Mutating a minibinder against UPF0342 protein BR63_02195 from Clostridia

Target sequence: MVYDKAHELAKALRFSPEYRQFKEAKEKISRNPESQKILEDFHKKQLEIQTMQMLGKEIPPEKMREYEKMSEILNYHPSVREFLQAEYKIAQMFADIQKILAEALDLELPKNE

Starting minibinder: SKKELARYSLALFRRFAKAYKRRYGKADEKSLLAYLEKMAKSSGAGSYTYEMLRMQGIIALAAALD

Predicted structure:
Amino acid sequence: MVYDKAHELAKALRFSPEYRQFKEAKEKISRNPESQKILEDFHKKQLEIQTMQMLGKEIPPEKMREYEKMSEILNYHPSVREFLQAEYKIAQMFADIQKILAEALDLELPKNE
Amino acid sequence: SKKELARYSLALFRRFAKAYKRRYGKADEKSLLAYLEKMAKSSGAGSYTYEMLRMQGIIALAAALD
């Protein structure tokens, strides 16, 4: 029963418009080395910020401004912008699902506030 | 809600960092970054774990920009 529901969820994710958009955007990126390089730079900057957040550190304002300036470059690279938007939707779906499962099993941190 | 989701993402981040510190004794930005990059290049469970953390990072970053 539980695993039947898990397979149903996996199927729903596989055939979602969010996943379809993500796959299509990924294929566009895979065909363009310039787009791949720009995406790599974005992911690297995201990862730098991510490690600060993992350690509980405040992100320096200059680092945030750097990221925001990099995001403005996306106005000239619509395929990368499209991919990052699709990636965000997928990330949001997974985070929502993970939260639901964590709450059901009491694995979440104490709510407060 | 967006704020609620970001809070859960950050909580998961702190749990990962705590586990990392337990395993390796300490954590700093440089060593953690290198560890994540190594996971990204691995096959199987390592690269999957990297992608899950990266997705959580996207949520946490979006909240920080608000």

Every structure and outcome here is a prediction, and none comes from a measurement.

1. The first round combines L10S, L53S and R54T in the binder, and computed binding goes down sharply. In the starting design, L10 on helix 1 rests against target Q53, while L53 on helix 3 touches target M54 and hydrogen-bonds through its backbone to target Q50. Binder R54 hydrogen-bonds to target H43 and Q50 and forms a salt bridge with target E87. The variant cannot be placed reliably on the target, so its contacts are unknown. Short polar side chains probably give up both hydrophobic packing and the charge pair, but no single mutation can be blamed. The starting design remains the baseline.

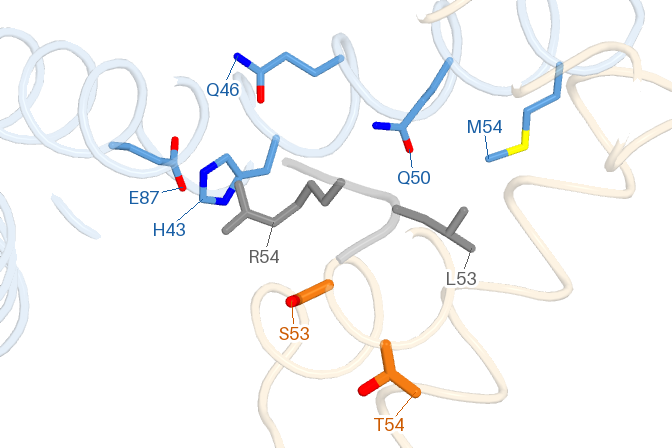
Binder R54T and L53S, overlaid on the earlier design's pose, with old side chains in gray, new ones in orange and target H43, Q46, Q50, M54 and E87 in blue. Throughout, dashed lines are the polar contacts of just the one model drawn; the discussion ignores those that don't recur across predictions.

2. F13L, on binder helix 1, comes out far ahead in the prediction. The phenylalanine lies against target Q50, Q53 and M54, whereas the leucine keeps only M54. Binder R14 also picks up target M54, and binder L5 loses target K99. The contacts alone do not explain so large a gain, though a smaller aliphatic side chain may sit more comfortably against this target helix than a rigid ring does. F13L joins the baseline.

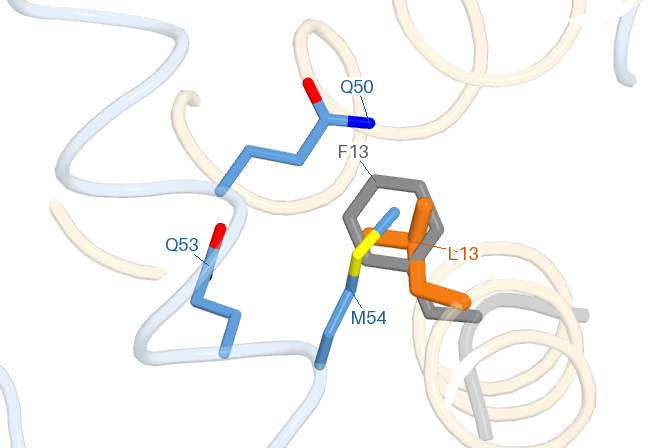
Binder F13L with target Q50, Q53 and M54.

3. With E29Y on binder helix 2, computed binding is essentially unchanged. The glutamate touches target M52 and L55 and pairs with the charge of target K57. The tyrosine instead lies across target E48, T51 and M52, and binder L33 loses target T51. The new aromatic packing seems to roughly repay what is given up. The baseline keeps E29.

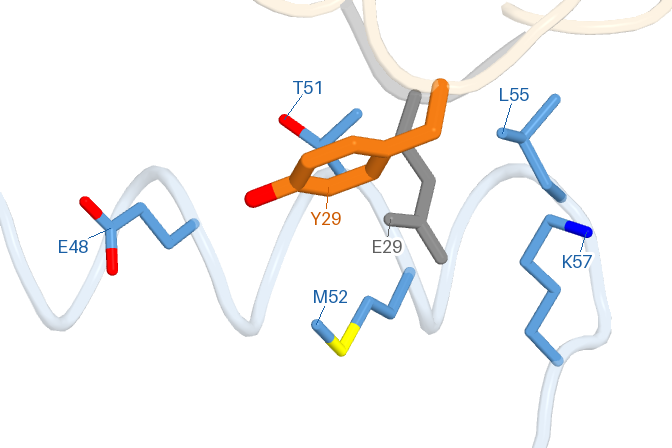
Binder E29Y with target E48, T51, M52, L55 and K57.

4. I59V, on binder helix 3, comes out level with the baseline in the prediction. Isoleucine reaches target Y88, A91 and Q92, while valine, one carbon smaller, reaches only A91. The backbone hydrogen bond from binder A60 to target Q53 also disappears. A smaller branched hydrophobe appears to be enough here, but it offers no advantage and is not kept.

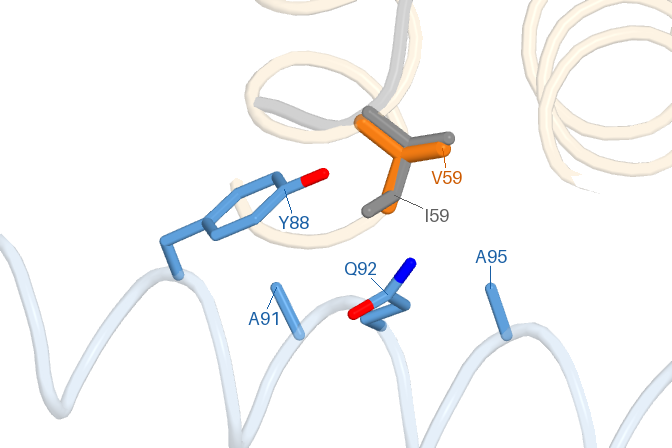
Binder I59V beside target Y88, A91, Q92 and A95.

5. A64L, further along binder helix 3, leaves computed binding about where it was. The alanine only grazes target Q53, I59 and M64, and the leucine is long enough to settle against target Q53 and M64. The added packing brings no evident benefit, perhaps because it lies at the margin of the interface. Alanine stays.

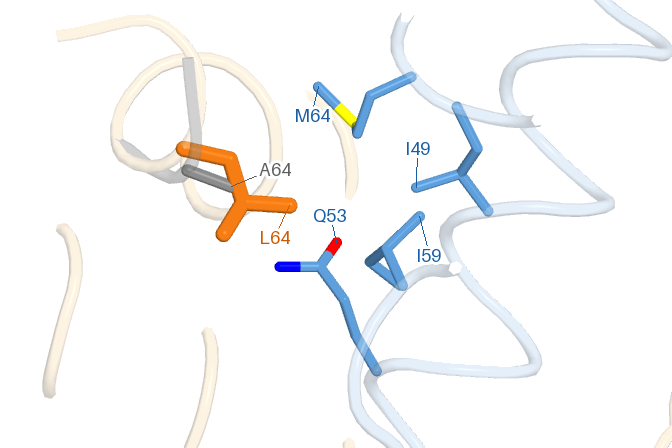
Binder A64L among target I49, Q53, I59 and M64.

6. This round tests Q56H on binder helix 3, and computed binding goes up. The glutamine hydrogen-bonds to target Q98. Histidine preserves that bond and also rests against target A95. The likely advantage is that an imidazole ring can donate or accept a hydrogen bond, much like an amide, while offering a flat surface to a small hydrophobic neighbor. Q56H is carried forward alongside F13L.

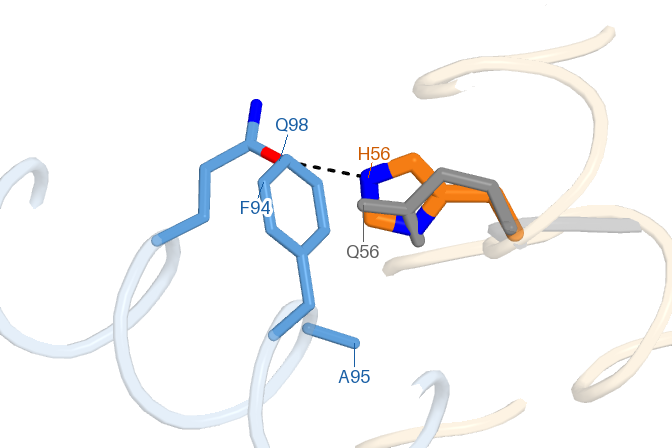
Binder Q56H with target F94, A95 and Q98.

7. Together, binder mutations R7E, E29R and L32Q come out far behind in the prediction. R7 only brushes target N112, and E7 has no lasting contact. R29 lies against target T51, M52 and L55 but cannot replace the salt bridge to target K57, whose charge it now shares. Binder L32 covers target T51, M54 and L55, whereas Q32 retains only L55. Binder L36 and L53 also lose target M54, and binder K18 loses its salt bridge to target E113. Thinner packing around M54 and charge repulsion are both plausible causes, which this round cannot separate. All three mutations are dropped.

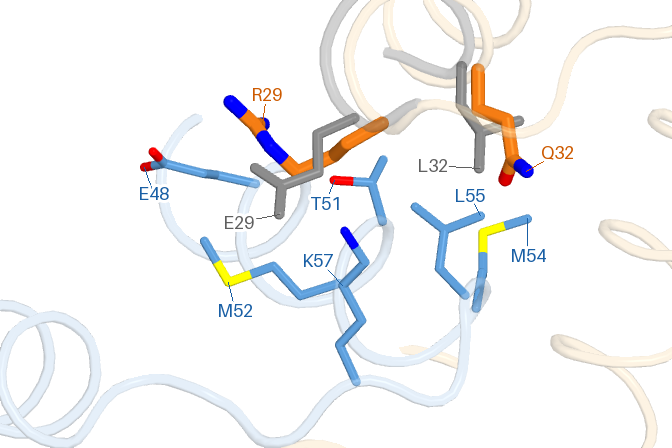
Binder E29R and L32Q with target E48, T51, M52, M54, L55 and K57.

8. When the binder takes R14Q, H56W and A60L, computed binding goes down. R14 lies along target M54 and G56, while Q14 keeps M54 and hydrogen-bonds to the backbone of target Q53. W56 still bonds to target Q98 and now leans on it, but gives up target A95. L60 turns a glancing contact with target Q53 into a firm one. Elsewhere, binder E29 and R54 gain packing against target K57 and H43 respectively, but binder L36 and L53 come off target M54 and binder K18 parts from target E113. The extra bulk on helix 3 may shift how the binder sits, although no mutation is tested alone. The baseline stands.

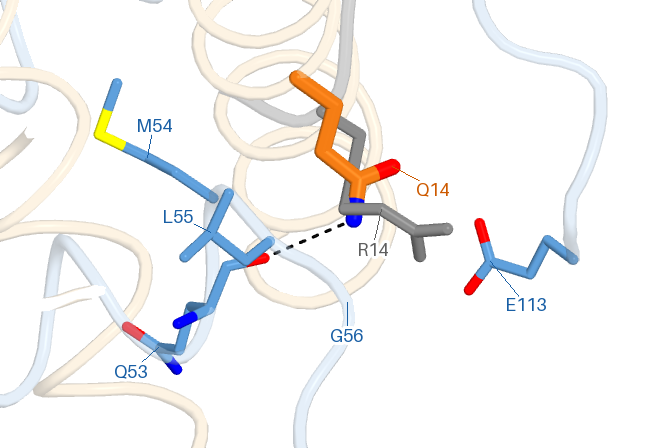
Binder R14Q with target Q53, M54, L55, G56 and E113.

9. D28E, in the binder loop before helix 2, makes no real difference to computed binding. Either acid only skims target L55. Binder E29 gains packing against target K57, while binder L36 and L53 lose target M54 and the L53 backbone lets go of target Q50. Those M54 contacts can evidently disappear without a penalty, so their loss alone is unlikely to explain the previous two rounds. D28 is retained.

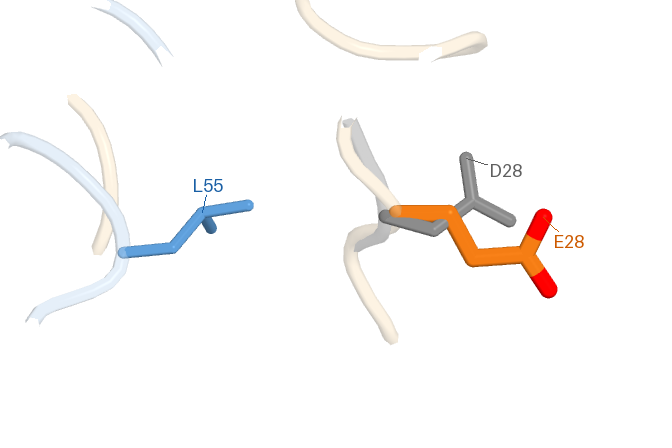
Binder D28E next to target L55.

10. A62S on binder helix 3 comes out neither ahead nor behind in the prediction. Both side chains sit against target Y88, and binder Y8 gains a contact with target Q98. Serine is probably small enough to fit the same space, but its hydroxyl makes no new hydrogen bond to the target. The mutation is not adopted.

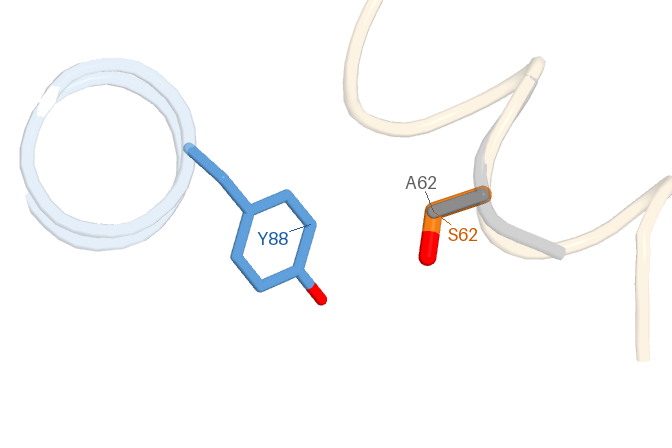
Binder A62S beside target Y88.

11. After K18S on binder helix 1, computed binding holds steady. The lysine forms a salt bridge with E113, the last residue of the target chain, and serine makes no persistent contact. Binder Y8 gains target Q98, while binder E29 loses target L55. A charge pair at a chain end is often mobile and well solvated, which may be why this one seems dispensable. The baseline keeps K18.

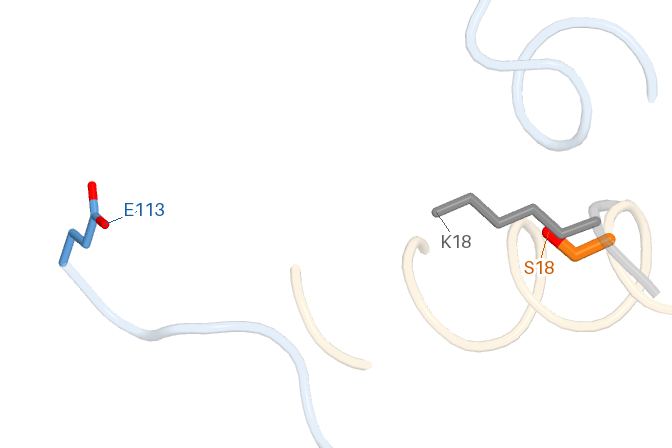
Binder K18S and target E113.

12. K21P, also on binder helix 1, comes out behind in the prediction. The lysine scarcely reaches target L55 and the proline has no stable contact, so little is lost directly. Other contacts do go: binder K18 with target E113, binder L36 with target M54, and the binder L53 backbone with target Q50. Proline lacks the backbone NH used in helical hydrogen bonding, so a distorted helix is the likely cost. It is discarded.

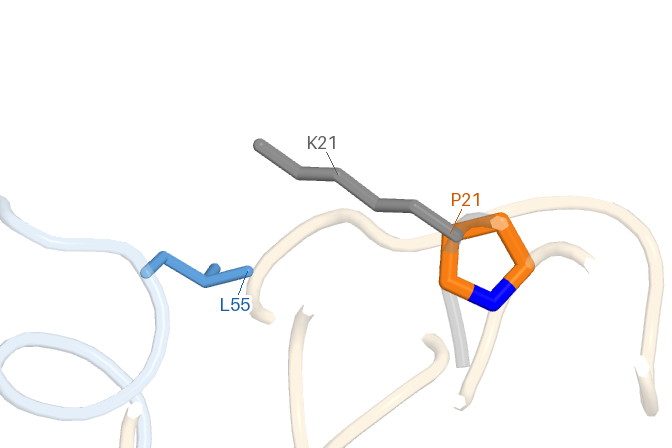
Binder K21P near target L55.

13. L53F on binder helix 3 sends computed binding down. The backbone hydrogen bond to target Q50 survives, but phenylalanine does not reproduce the leucine's packing against target M54. Binder L36 loses M54 as well, and binder L65 loses target E68. As at binder position 13, leucine appears to suit the space around target M54 better than an aromatic ring. L53 stays.

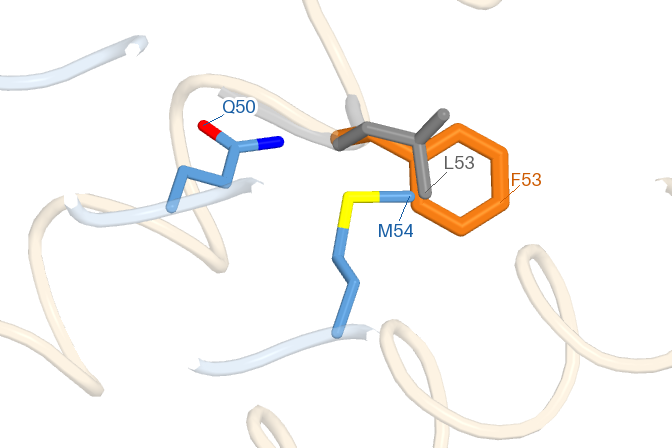
Binder L53F with target Q50 and M54.

14. For R7Q on binder helix 1, the prediction is about even with the baseline. The arginine's faint contact with target N112 disappears, glutamine finds no regular partner, and binder Y8 gains target Q98. Position 7 seems to contribute little, which hints that the helix 2 mutations matter more in round 7, although glutamine does not test the effect of a negative charge. R7Q is not carried forward.

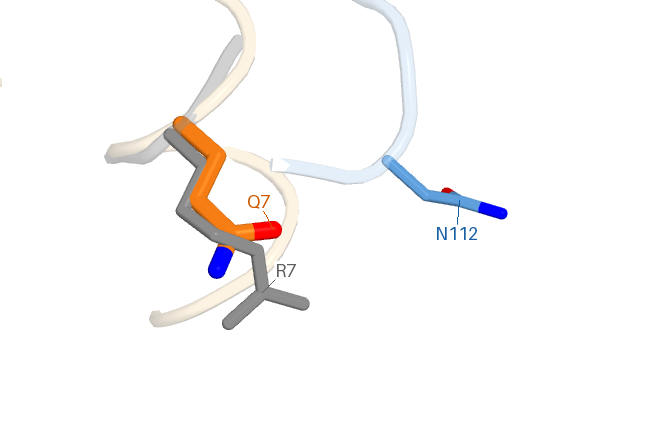
Binder R7Q near target N112.

15. The binder combination L5F, Y8R and E37Q leaves computed binding much the same. F5 touches target Q92, A95 and D96, just as L5 does. Y8 rests on target K99 and P110, while R8 keeps K99 and both touches and forms a salt bridge with target E108. Binder position 37 stays at the fringe of target L47. Meanwhile, binder K18 loses target E113, binder L36 loses target M54, and the binder L53 backbone loses target Q50. Gains and losses may cancel, or each may be small. The baseline is unchanged.

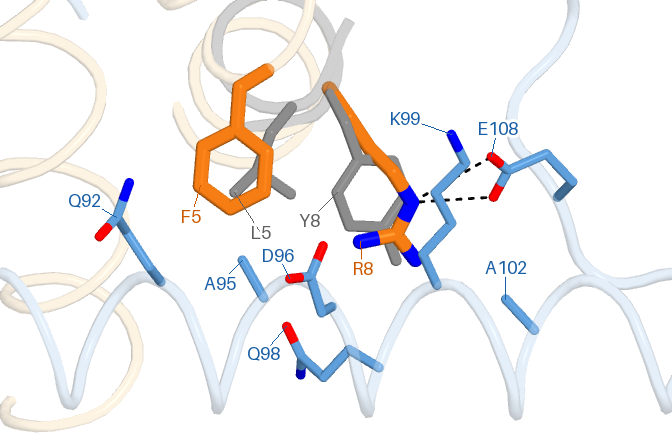
Binder Y8R and L5F with target Q92, A95, D96, Q98, K99, A102 and E108.

16. With D28P in the binder loop, computed binding goes down steeply. The aspartate hardly meets target L55, yet the proline variant has no dependable bound arrangement. Direct contacts do not account for this. Since glutamate is tolerated here, proline may restrict the backbone in a way that misplaces helix 2, or remove an acidic side chain that stabilizes the start of that helix. D28 remains.

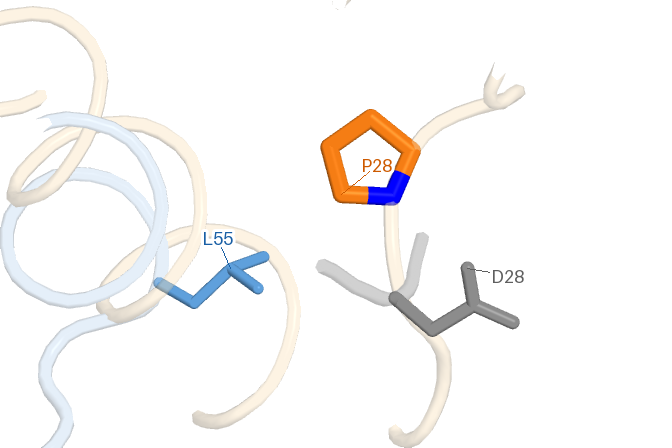
Binder D28P, overlaid on the earlier design's pose, near target L55.

17. E29I on binder helix 2 roughly ties with the baseline in the prediction. Isoleucine keeps target M52, gives up target L55 and replaces the salt bridge to target K57 with packing against that lysine. Binder K18 loses target E113, and binder L36 loses target M54. As with tyrosine in round 3, nonpolar surface seems able to stand in for the charge pair. The mutation is not kept.

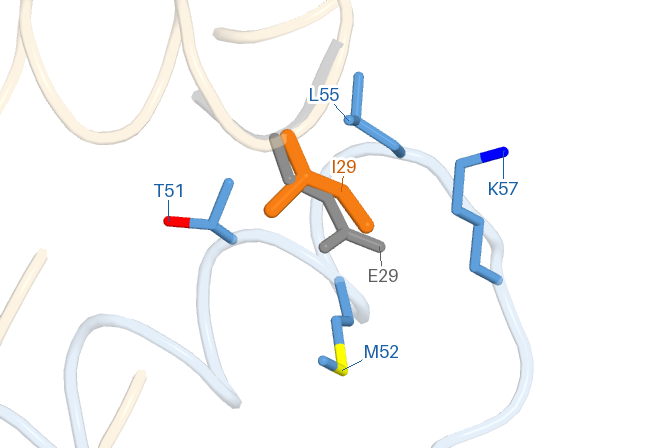
Binder E29I with target T51, M52, L55 and K57.

18. R15N, E29Y and L36Q go into the binder together and come out ahead in the prediction. R15 only skirts target E108 and P110, whereas N15 settles against P110. Y29 again trades target L55 and the K57 salt bridge for target E48 and T51, keeping M52. Q36 preserves the leucine's contacts with target L47 and M54 and adds hydrogen bonds to target Q50 and T51. Binder L32 loses target T51 and M54, and binder K18 loses target E113. E29Y alone is neutral on an earlier baseline, so the new hydrogen bonds are an attractive explanation, but N15 or the combination could also be responsible. All three mutations are kept.

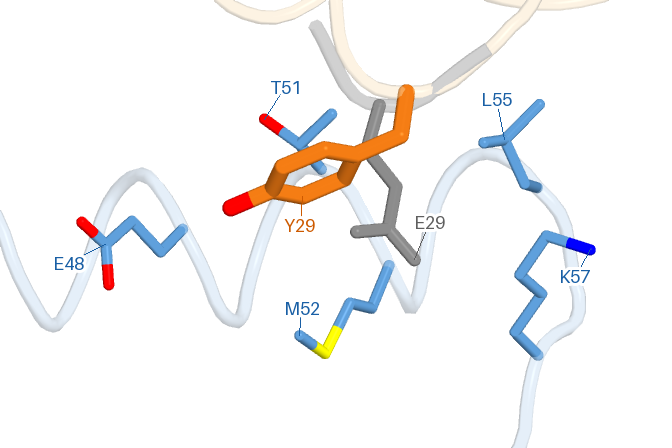
Binder E29Y shown with target E48, T51, M52, L55 and K57.

The best design overall is the one from round 18, carrying F13L, R15N, E29Y, L36Q and Q56H. It comes out far ahead of the starting design in the prediction, and its interface is modelled with confidence.

Final sequence: SKKELARYSLALLRNFAKAYKRRYGKADYKSLLAYQEKMAKSSGAGSYTYEMLRMHGIIALAAALD

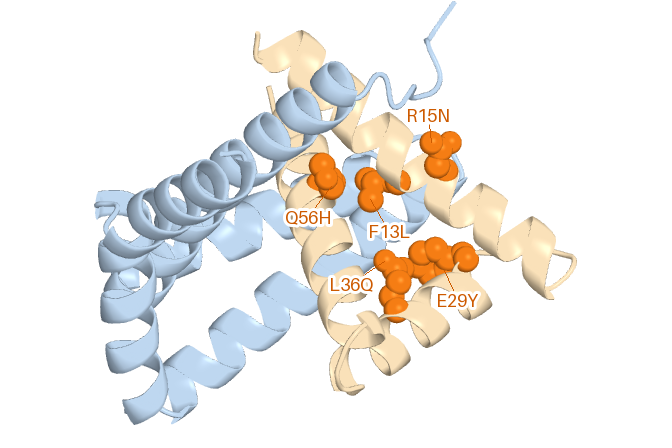
The whole final complex, with the target in pale blue, the binder in pale orange and the side chains that differ from the start as orange spheres.

For this target, the predictions favor closely fitted packing around target M54, supplied by binder L13, R14, F16, A17, Q36 and L53. Leucine is preferred to phenylalanine at both 13 and 53. They also favor polar side chains that pack and hydrogen-bond at once: histidine at binder 56, against target A95 and Q98, and possibly glutamine at binder 36, bonding to target Q50 and T51, though that one is tested only in combination. Nearby, binder position 29 accepts glutamate, tyrosine or isoleucine.

Binder helix 3 carries much of the remaining modelled interface. Its M52, M55, I58 and I59 cover the target patch formed by Y88, A91 and F94, and its L61 and L65 meet target M64 and Y67. Binder R54 engages target H43 and E87. Most of these positions are not tested alone, so the case for keeping the hydrophobes and the arginine rests mainly on their contacts. Valine is tolerated at binder 59, as is serine at 62.

The predictions argue against proline at binder 21 or 28, even though these positions have almost no contact with the target. They also disfavor the combinations that put small polar residues at binder 10, 53 and 54, that pair R29 and Q32 with E7, or that add bulk at 56 and 60 alongside Q14. Extra packing at binder 64 and the salt bridge to the target's chain end make little difference to computed binding.